A binder for this site on the Burkholderiaceae antitoxin HigA faces two kinds of chemistry at once. The target's helices expose greasy side chains, which favor being covered, right beside acidic ones, which give up their water reluctantly unless offered a polar partner.

The target sequence was: MKAHSHSGGVAEFAKTWSTLQGQIFLKPIRNDEDYRKMVALANELADHLGGEEGSLADLFGVVTDLIEVWESHHPDLPRAEPKDVLRDLLDRHDLKQKDLADIASPTVISDILAGRRAISKSVAKALAERFGTDVSAFM

The starting design was a 73-residue minibinder: MSEEQLEVLFELEELLDETDPFFIARYIFAILKAYGISAETFIEFIKKRIKNLSPNAQKILRMLRFFGRKYGV

Structure prediction before any mutation:
Amino acid sequence: MKAHSHSGGVAEFAKTWSTLQGQIFLKPIRNDEDYRKMVALANELADHLGGEEGSLADLFGVVTDLIEVWESHHPDLPRAEPKDVLRDLLDRHDLKQKDLADIASPTVISDILAGRRAISKSVAKALAERFGTDVSAFM
Amino acid sequence: MSEEQLEVLFELEELLDETDPFFIARYIFAILKAYGISAETFIEFIKKRIKNLSPNAQKILRMLRFFGRKYGV
């Protein structure tokens, strides 16, 4: 093996990486347009999860992780979160926020639904018991 | 399976023809987790009830299986 593959590796890697990024949107998400492109990539990859050995399954996992990181810093984006589960349960059971006053104050429930407050372990446990769900749904 | 769990499965089935499979799959997975239903249980439920899955439904089920393996117990 000639050392030329060793000494040229960084430059060839950078070129290969640039070619890949020209073919698919695989880079950190910096704005809403990038986010939408990354979601589109996730949907395209879904057709290729069955054949895995499994560079596309691992890629789907990476893409999912990047989307989740972005969403964790932008809590107002539509996604399935504990607050959304709570909102669905209230709607499904035709309950108002005040109907959970024995679990948490209306202010606490309102802050949770607005995404301003995380659901504590004690509140999550009480909600799970109240609705007959797994506690992990609220954590 | 509780009566409420079964009602949830029927309601989630209605989402399989929605656009944007990635978001729908993540939503379904969150609800399944909330009700203590495995992704595989939902997949089997759908396969027993629907003979020919739409392309979107197939994407959703493939992603649910992936999520169940990655994030499930």
């Amino acid at each position: 093996m000639k050392a030329h593959s060793h000494s040229g590796g960084v430059a060839e890697f950078a070129k290969t990486w640039s070619t890949l990024q020209g073919q698919i949107f695989l880079k950190p998400i910096r704005n809403d347009e990038d986010y939408r492109k990354m979601v589109a990539l996730a949907n395209e990859l879904a057709d290729h999860l069955g054949g895995e050995e499994g560079s596309l399954a691992d890629l789907f996992g990476v893409v999912t992780d990047l989307i989740e990181v972005w969403e964790s810093h932008h809590p107002d984006l539509p996604r399935a979160e504990p607050k959304d589960v709570l909102r669905d349960l209230l709607d499904r059971h035709d309950l108002k926020q005040k109907d959970l006053a024995d679990i948490a104050s209306p202010t606490v429930i309102s802050d949770i639904l607005a995404g301003r407050r995380a659901i504590s372990k004690s509140v999550a446990k009480a909600l799970a018991e109240r609705f007959g769900t797994d506690v992990s749904a609220f954590m | 399976m509780s009566e409420e769990q079964l009602e949830v499965l029927f309601e989630l089935e209605e989402l399989l023809d929605e656009t944007d499979p990635f978001f729908i799959a993540r939503y379904i997975f969150a609800i399944l987790k909330a009700y203590g239903i495995s992704a595989e249980t939902f997949i089997e439920f759908i396969k027993k009830r629907i003979k020919n899955l739409s392309p979107n439904a197939q994407k959703i089920l493939r992603m649910l299986r992936f999520f169940g393996r990655k994030y499930g117990v």

Every structure and binding outcome here was computed, and none was measured. A script made each mutant from the best design so far, called the parent. Mutations always refer to the binder.

The D20->H + F66->Y mutant was predicted to bind about as well as the parent. Loop residue D20 had only grazed target N43, whereas histidine rested against target D134. Tyrosine at 66 kept target F60 and exchanged G61 for A57. The binder shifted and lost contacts with target A80, L89 and H93, and the mutations were not kept.

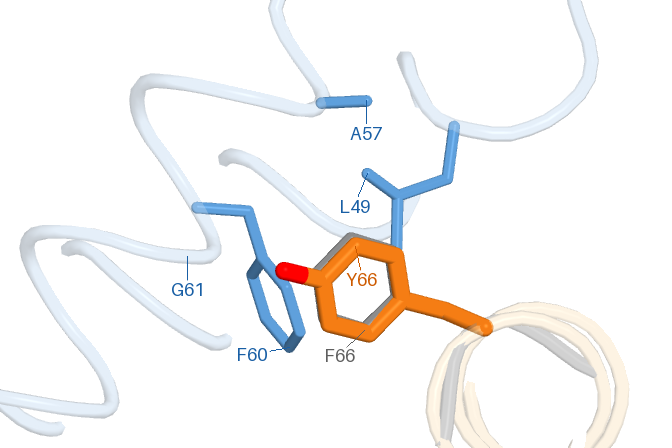
F66->Y near target A57, F60 and G61, with the old side chain in gray, the new one in orange and target residues in blue. Here and below, any dashes link polar atoms that lie close in one sampled model; only those that persist from model to model count as bonds in the text.

When F22->L + K70->H was introduced, the computed verdict was severe impairment. In helix 2, binder F22 had nestled among target V39, A42, F60 and I67, but leucine retained only the backbone hydrogen bond to N43. In helix 4, histidine lost lysine's salt bridge to target D65 and its hydrogen bond to the G61 backbone. Either loss could have been responsible.

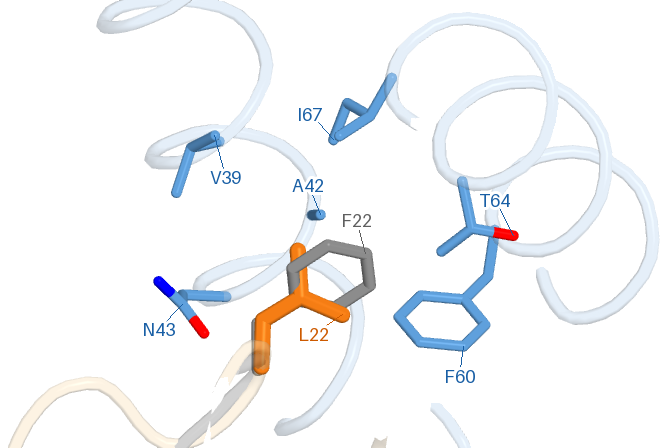
F22->L among target V39, A42, N43, F60 and I67.

Set against the parent, R26->V + F67->Q was far inferior in predicted binding. Binder R26 had paired with target E71, and binder F67 had leaned on target F60. With a charge and an aromatic ring removed together, no reliable bound arrangement emerged, and the blame could not be divided.

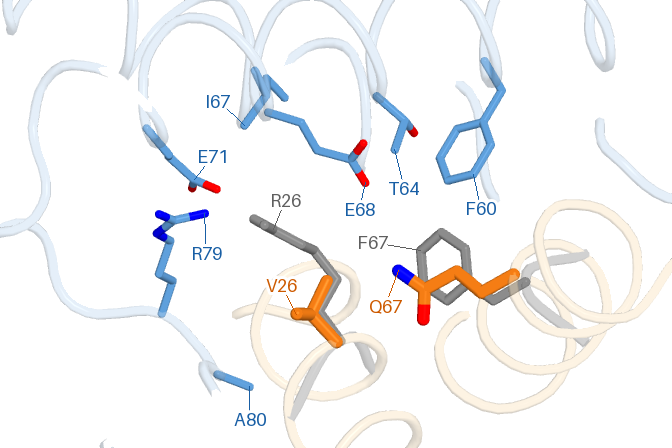
R26->V + F67->Q overlaid on the parent's pose, near target F60, E71 and R79.

F66->Y alone amounted to a neutral mutation for modelled binding. The ring again touched target A57 and F60 instead of F60 and G61, while binder K70 lost its hydrogen bond to the target backbone. The added hydroxyl apparently offered no net benefit, so phenylalanine stayed.

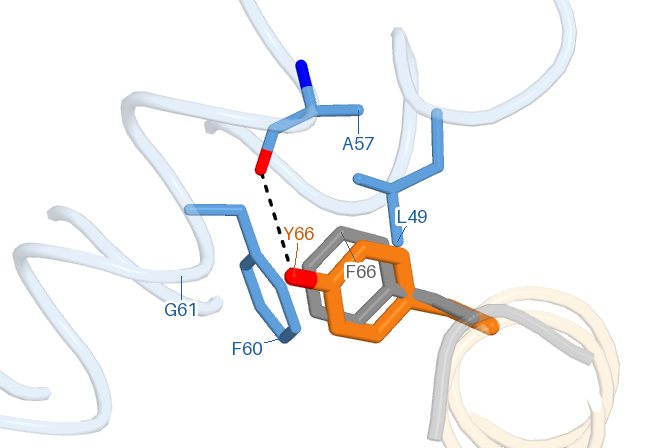
F66->Y beside target L49, A57, F60 and G61.

Modelling R62->G appeared to leave binding about the same. This helix 4 arginine had formed a salt bridge with target D47, while glycine merely brushed L49 in a shifted pose. The bridge seemed dispensable, perhaps because binder K59 also paired with D47 in the parent.

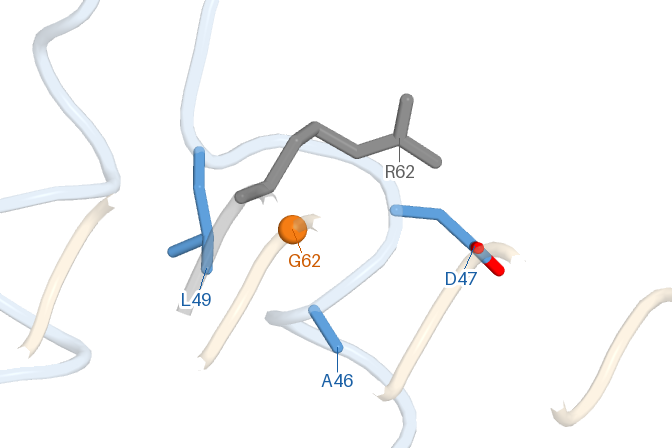
R62->G near target A46, D47 and L49.

The F22->H + K33->T mutant was predicted to bind far worse, and it found no dependable placement on the target. Binder K33 had only skimmed target D134 and S136, whereas F22 had occupied the hydrophobic patch. Putting polar histidine there was the likelier cause, though the pair did not isolate it.

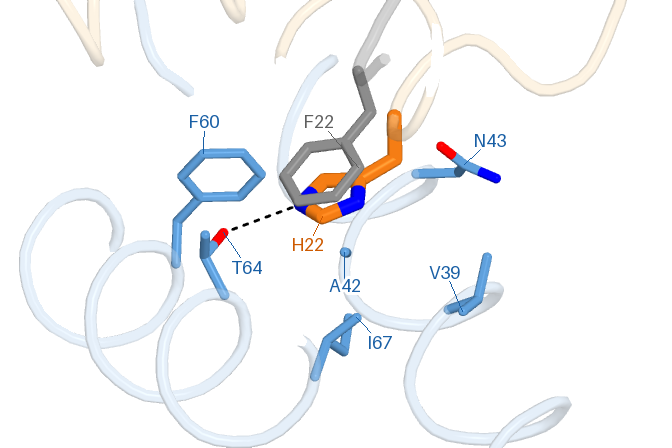
F22->H among target V39, A42, F60 and I67.

With K59->R, the computed verdict was improvement, and this mutant became the parent. Like lysine, the helix 4 arginine lay against target A46 and D47 and formed a salt bridge with D47. The binder shifted, shedding contacts with target A80, L89 and H93. Arginine's broad charged group may suit a carboxylate better, but the contacts alone did not explain the gain.

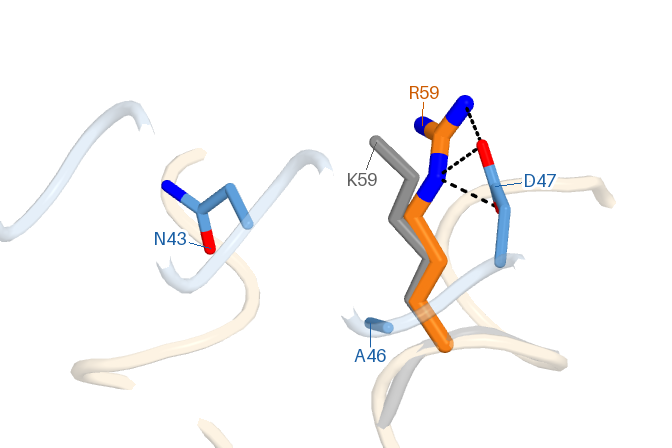
K59->R beside target N43, A46 and D47.

Compared with that new parent, R59->W was far inferior in modelled binding. No convincing pose remained. Tryptophan could not replace the salt bridge to target D47, suggesting that this position favored a flexible cation over a bulky neutral ring.

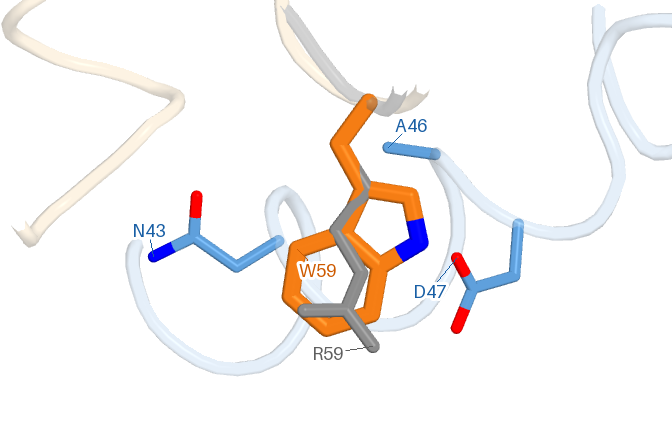
R59->W overlaid on the parent's pose, near target N43, A46 and D47.

E18->W counted as neutral for predicted binding and was dropped. The pose moved, but neither side chain at this loop position made lasting contact with the target.

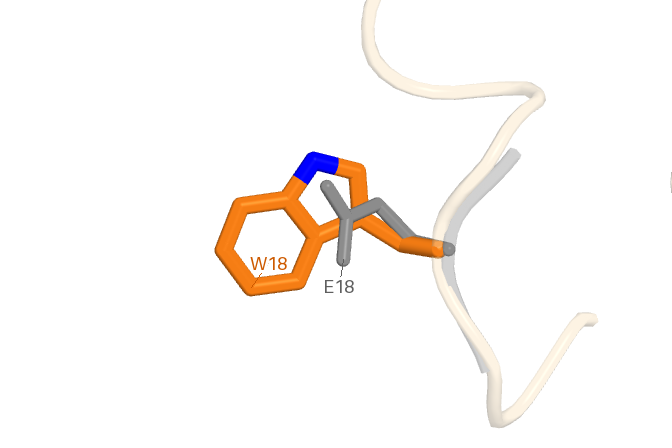
E18->W, with no target residue close enough to draw.

In the model, E11->Y + R62->W appeared to impair binding greatly. Binder position 11 had no stable contact before or after. At 62, tryptophan gave up the salt bridge to target D47 and spread across A46, L49, A57 and F60, while binder M63 reached target N43 in a shifted pose. Since glycine had lost the same bridge harmlessly in the earlier parent, disruptive bulk was a plausible explanation, although the tyrosine could not be cleared.

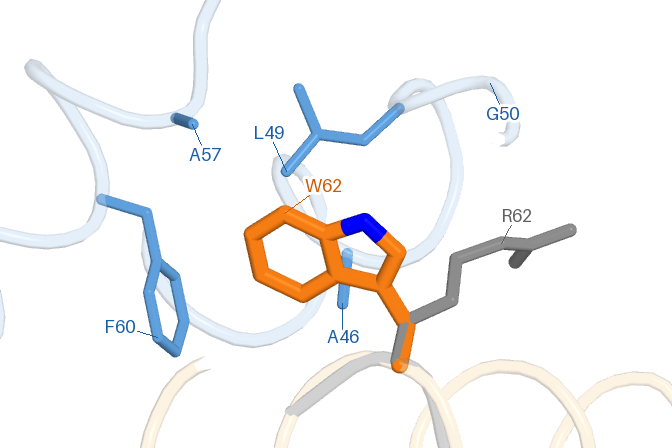
R62->W near target A46, L49, A57 and F60.

The P55->R + R62->N mutant was predicted to bind better and became the parent. Proline had made no lasting contact, but arginine at 55 reached target D47 from helix 4. Asparagine at 62 traded the D47 salt bridge and L49 packing for a hydrogen bond to the target's A46 backbone. As the pose shifted, binder R59 also settled against target N43 and hydrogen-bonded to its backbone. In effect the charge moved along the helix and new hydrogen bonds formed, though neither mutation could claim the credit alone.

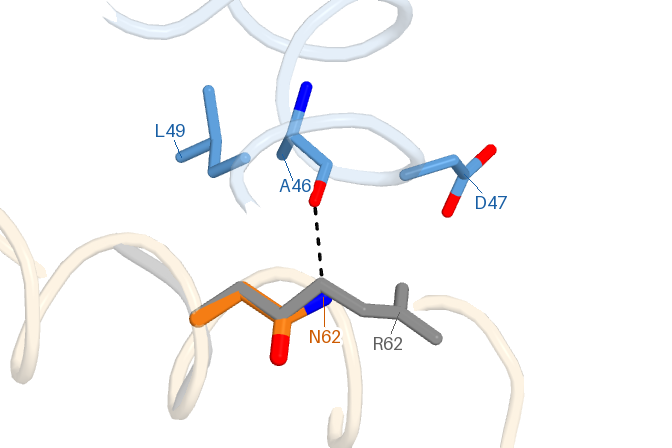
R62->N beside target A46, D47 and L49.

For I31->W + F66->Y, the computed verdict was impairment. Binder I31, in helix 2, had not engaged the target, while tryptophan pressed against target A80, D84, V85 and D88. Tyrosine kept target A57 and F60 but lost G61. Its earlier neutrality pointed suspicion toward the tryptophan.

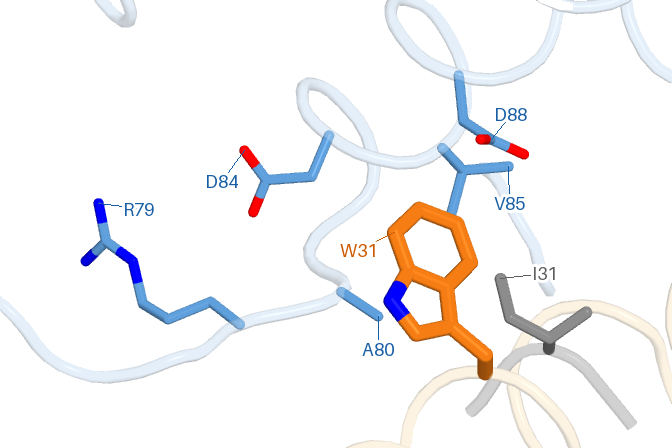
I31->W near target A80, D84, V85 and D88.

Beside the parent, E7->L was indistinguishable in predicted binding and was not retained. Neither residue at this helix 1 position held a contact with the target, so the added hydrophobic surface had no evident partner.

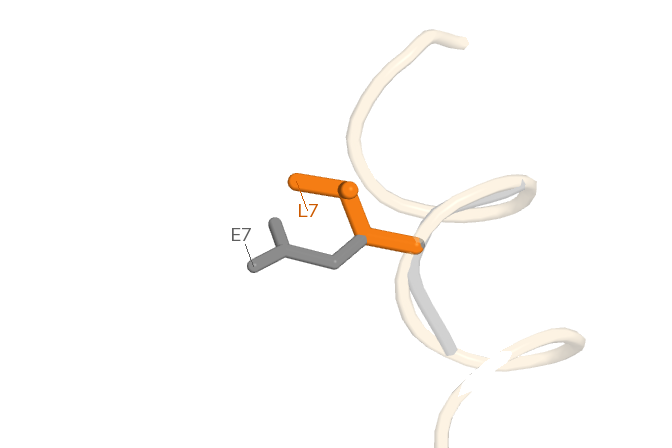
E7->L, with no target residue within drawing range.

F22->Y + R26->K came out as roughly neutral for modelled binding, leaving the parent in place. Tyrosine kept target V39, I67 and the backbone hydrogen bond to N43, exchanging A42 and F60 for T64. Lysine paired with target E68 instead of E71. Elsewhere, binder K33 met target S136, and binder Y35 hydrogen-bonded to target R92. Preserving a six-membered aromatic ring and a positive charge probably made the swaps tolerable.

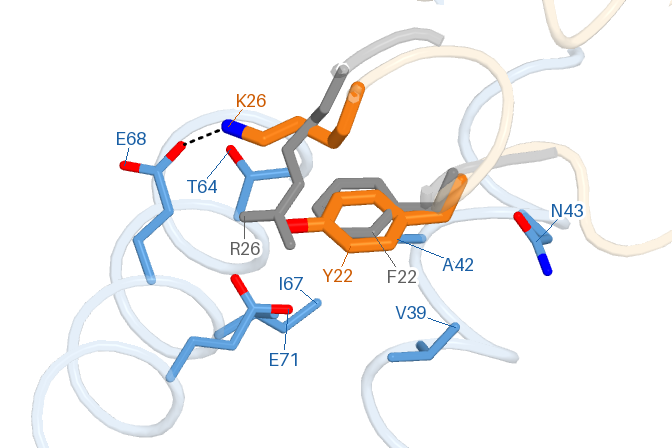
F22->Y + R26->K near target V39, T64, I67, E68 and E71.

When modelled, F23->K + I31->W appeared to weaken binding. Binder F23 had covered target Y35 and V39, whereas lysine touched target Y35 and L77. Tryptophan again met target A80, D84, V85 and D88, so any cost of losing the phenylalanine remained uncertain.

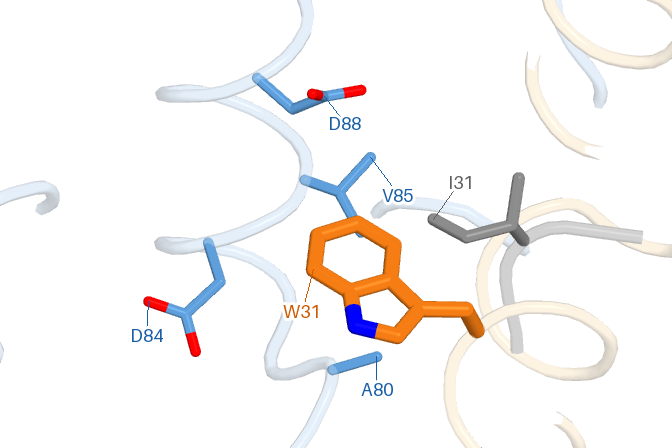
I31->W beside target A80, D84, V85 and D88.

The single I31->W mutant was predicted to bind worse. Tryptophan made those same contacts where isoleucine had made none, and the binder shifted. Binder E7 gained a salt bridge to target R92, but binder E11 approached the like-charged target D88. This mutation was thus a liability by itself, possibly through that repulsion or by shielding acidic groups from water.

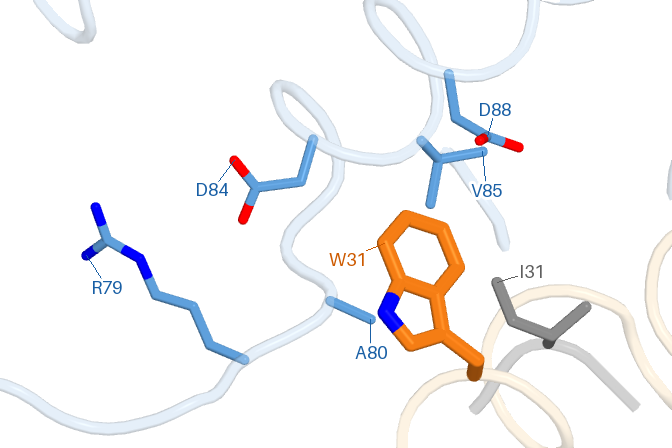
I31->W near target R79, A80, D84, V85 and D88.

The best design overall carried P55->R + K59->R + R62->N. It was predicted to bind far better than the start, with a confidently modelled interface.

Its sequence was: MSEEQLEVLFELEELLDETDPFFIARYIFAILKAYGISAETFIEFIKKRIKNLSRNAQRILNMLRFFGRKYGV

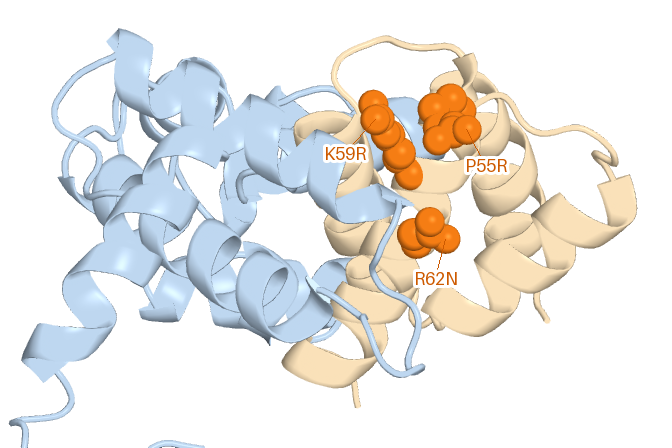
The final complex, with the target in pale blue, the binder in pale orange and the mutated side chains as orange spheres.

The predictions favored a binder that covered the target's hydrophobic patch and met the surrounding acids with positive charges. Binder F22 sat among target V39, A42, F60 and I67, supported by binder F23, M63, F66 and F67. Tyrosine was tolerated at 66 and, alongside R26->K, at 22, while pairs that put leucine or histidine at 22 fared badly. Around the patch, the preferred arrangement had arginines at 55 and 59 facing target D47, asparagine at 62 bonding to the target's A46 backbone, a cation at 26 for target E71 or E68, and lysine at 70 for target D65.

The predictions argued against tryptophan at 31 and 59, and probably at 62, and showed no benefit from larger hydrophobic surfaces at the noncontacting positions 7 and 18. Touching more of this target was not enough: the modelled gains came with polar side chains placed around target N43, A46 and D47.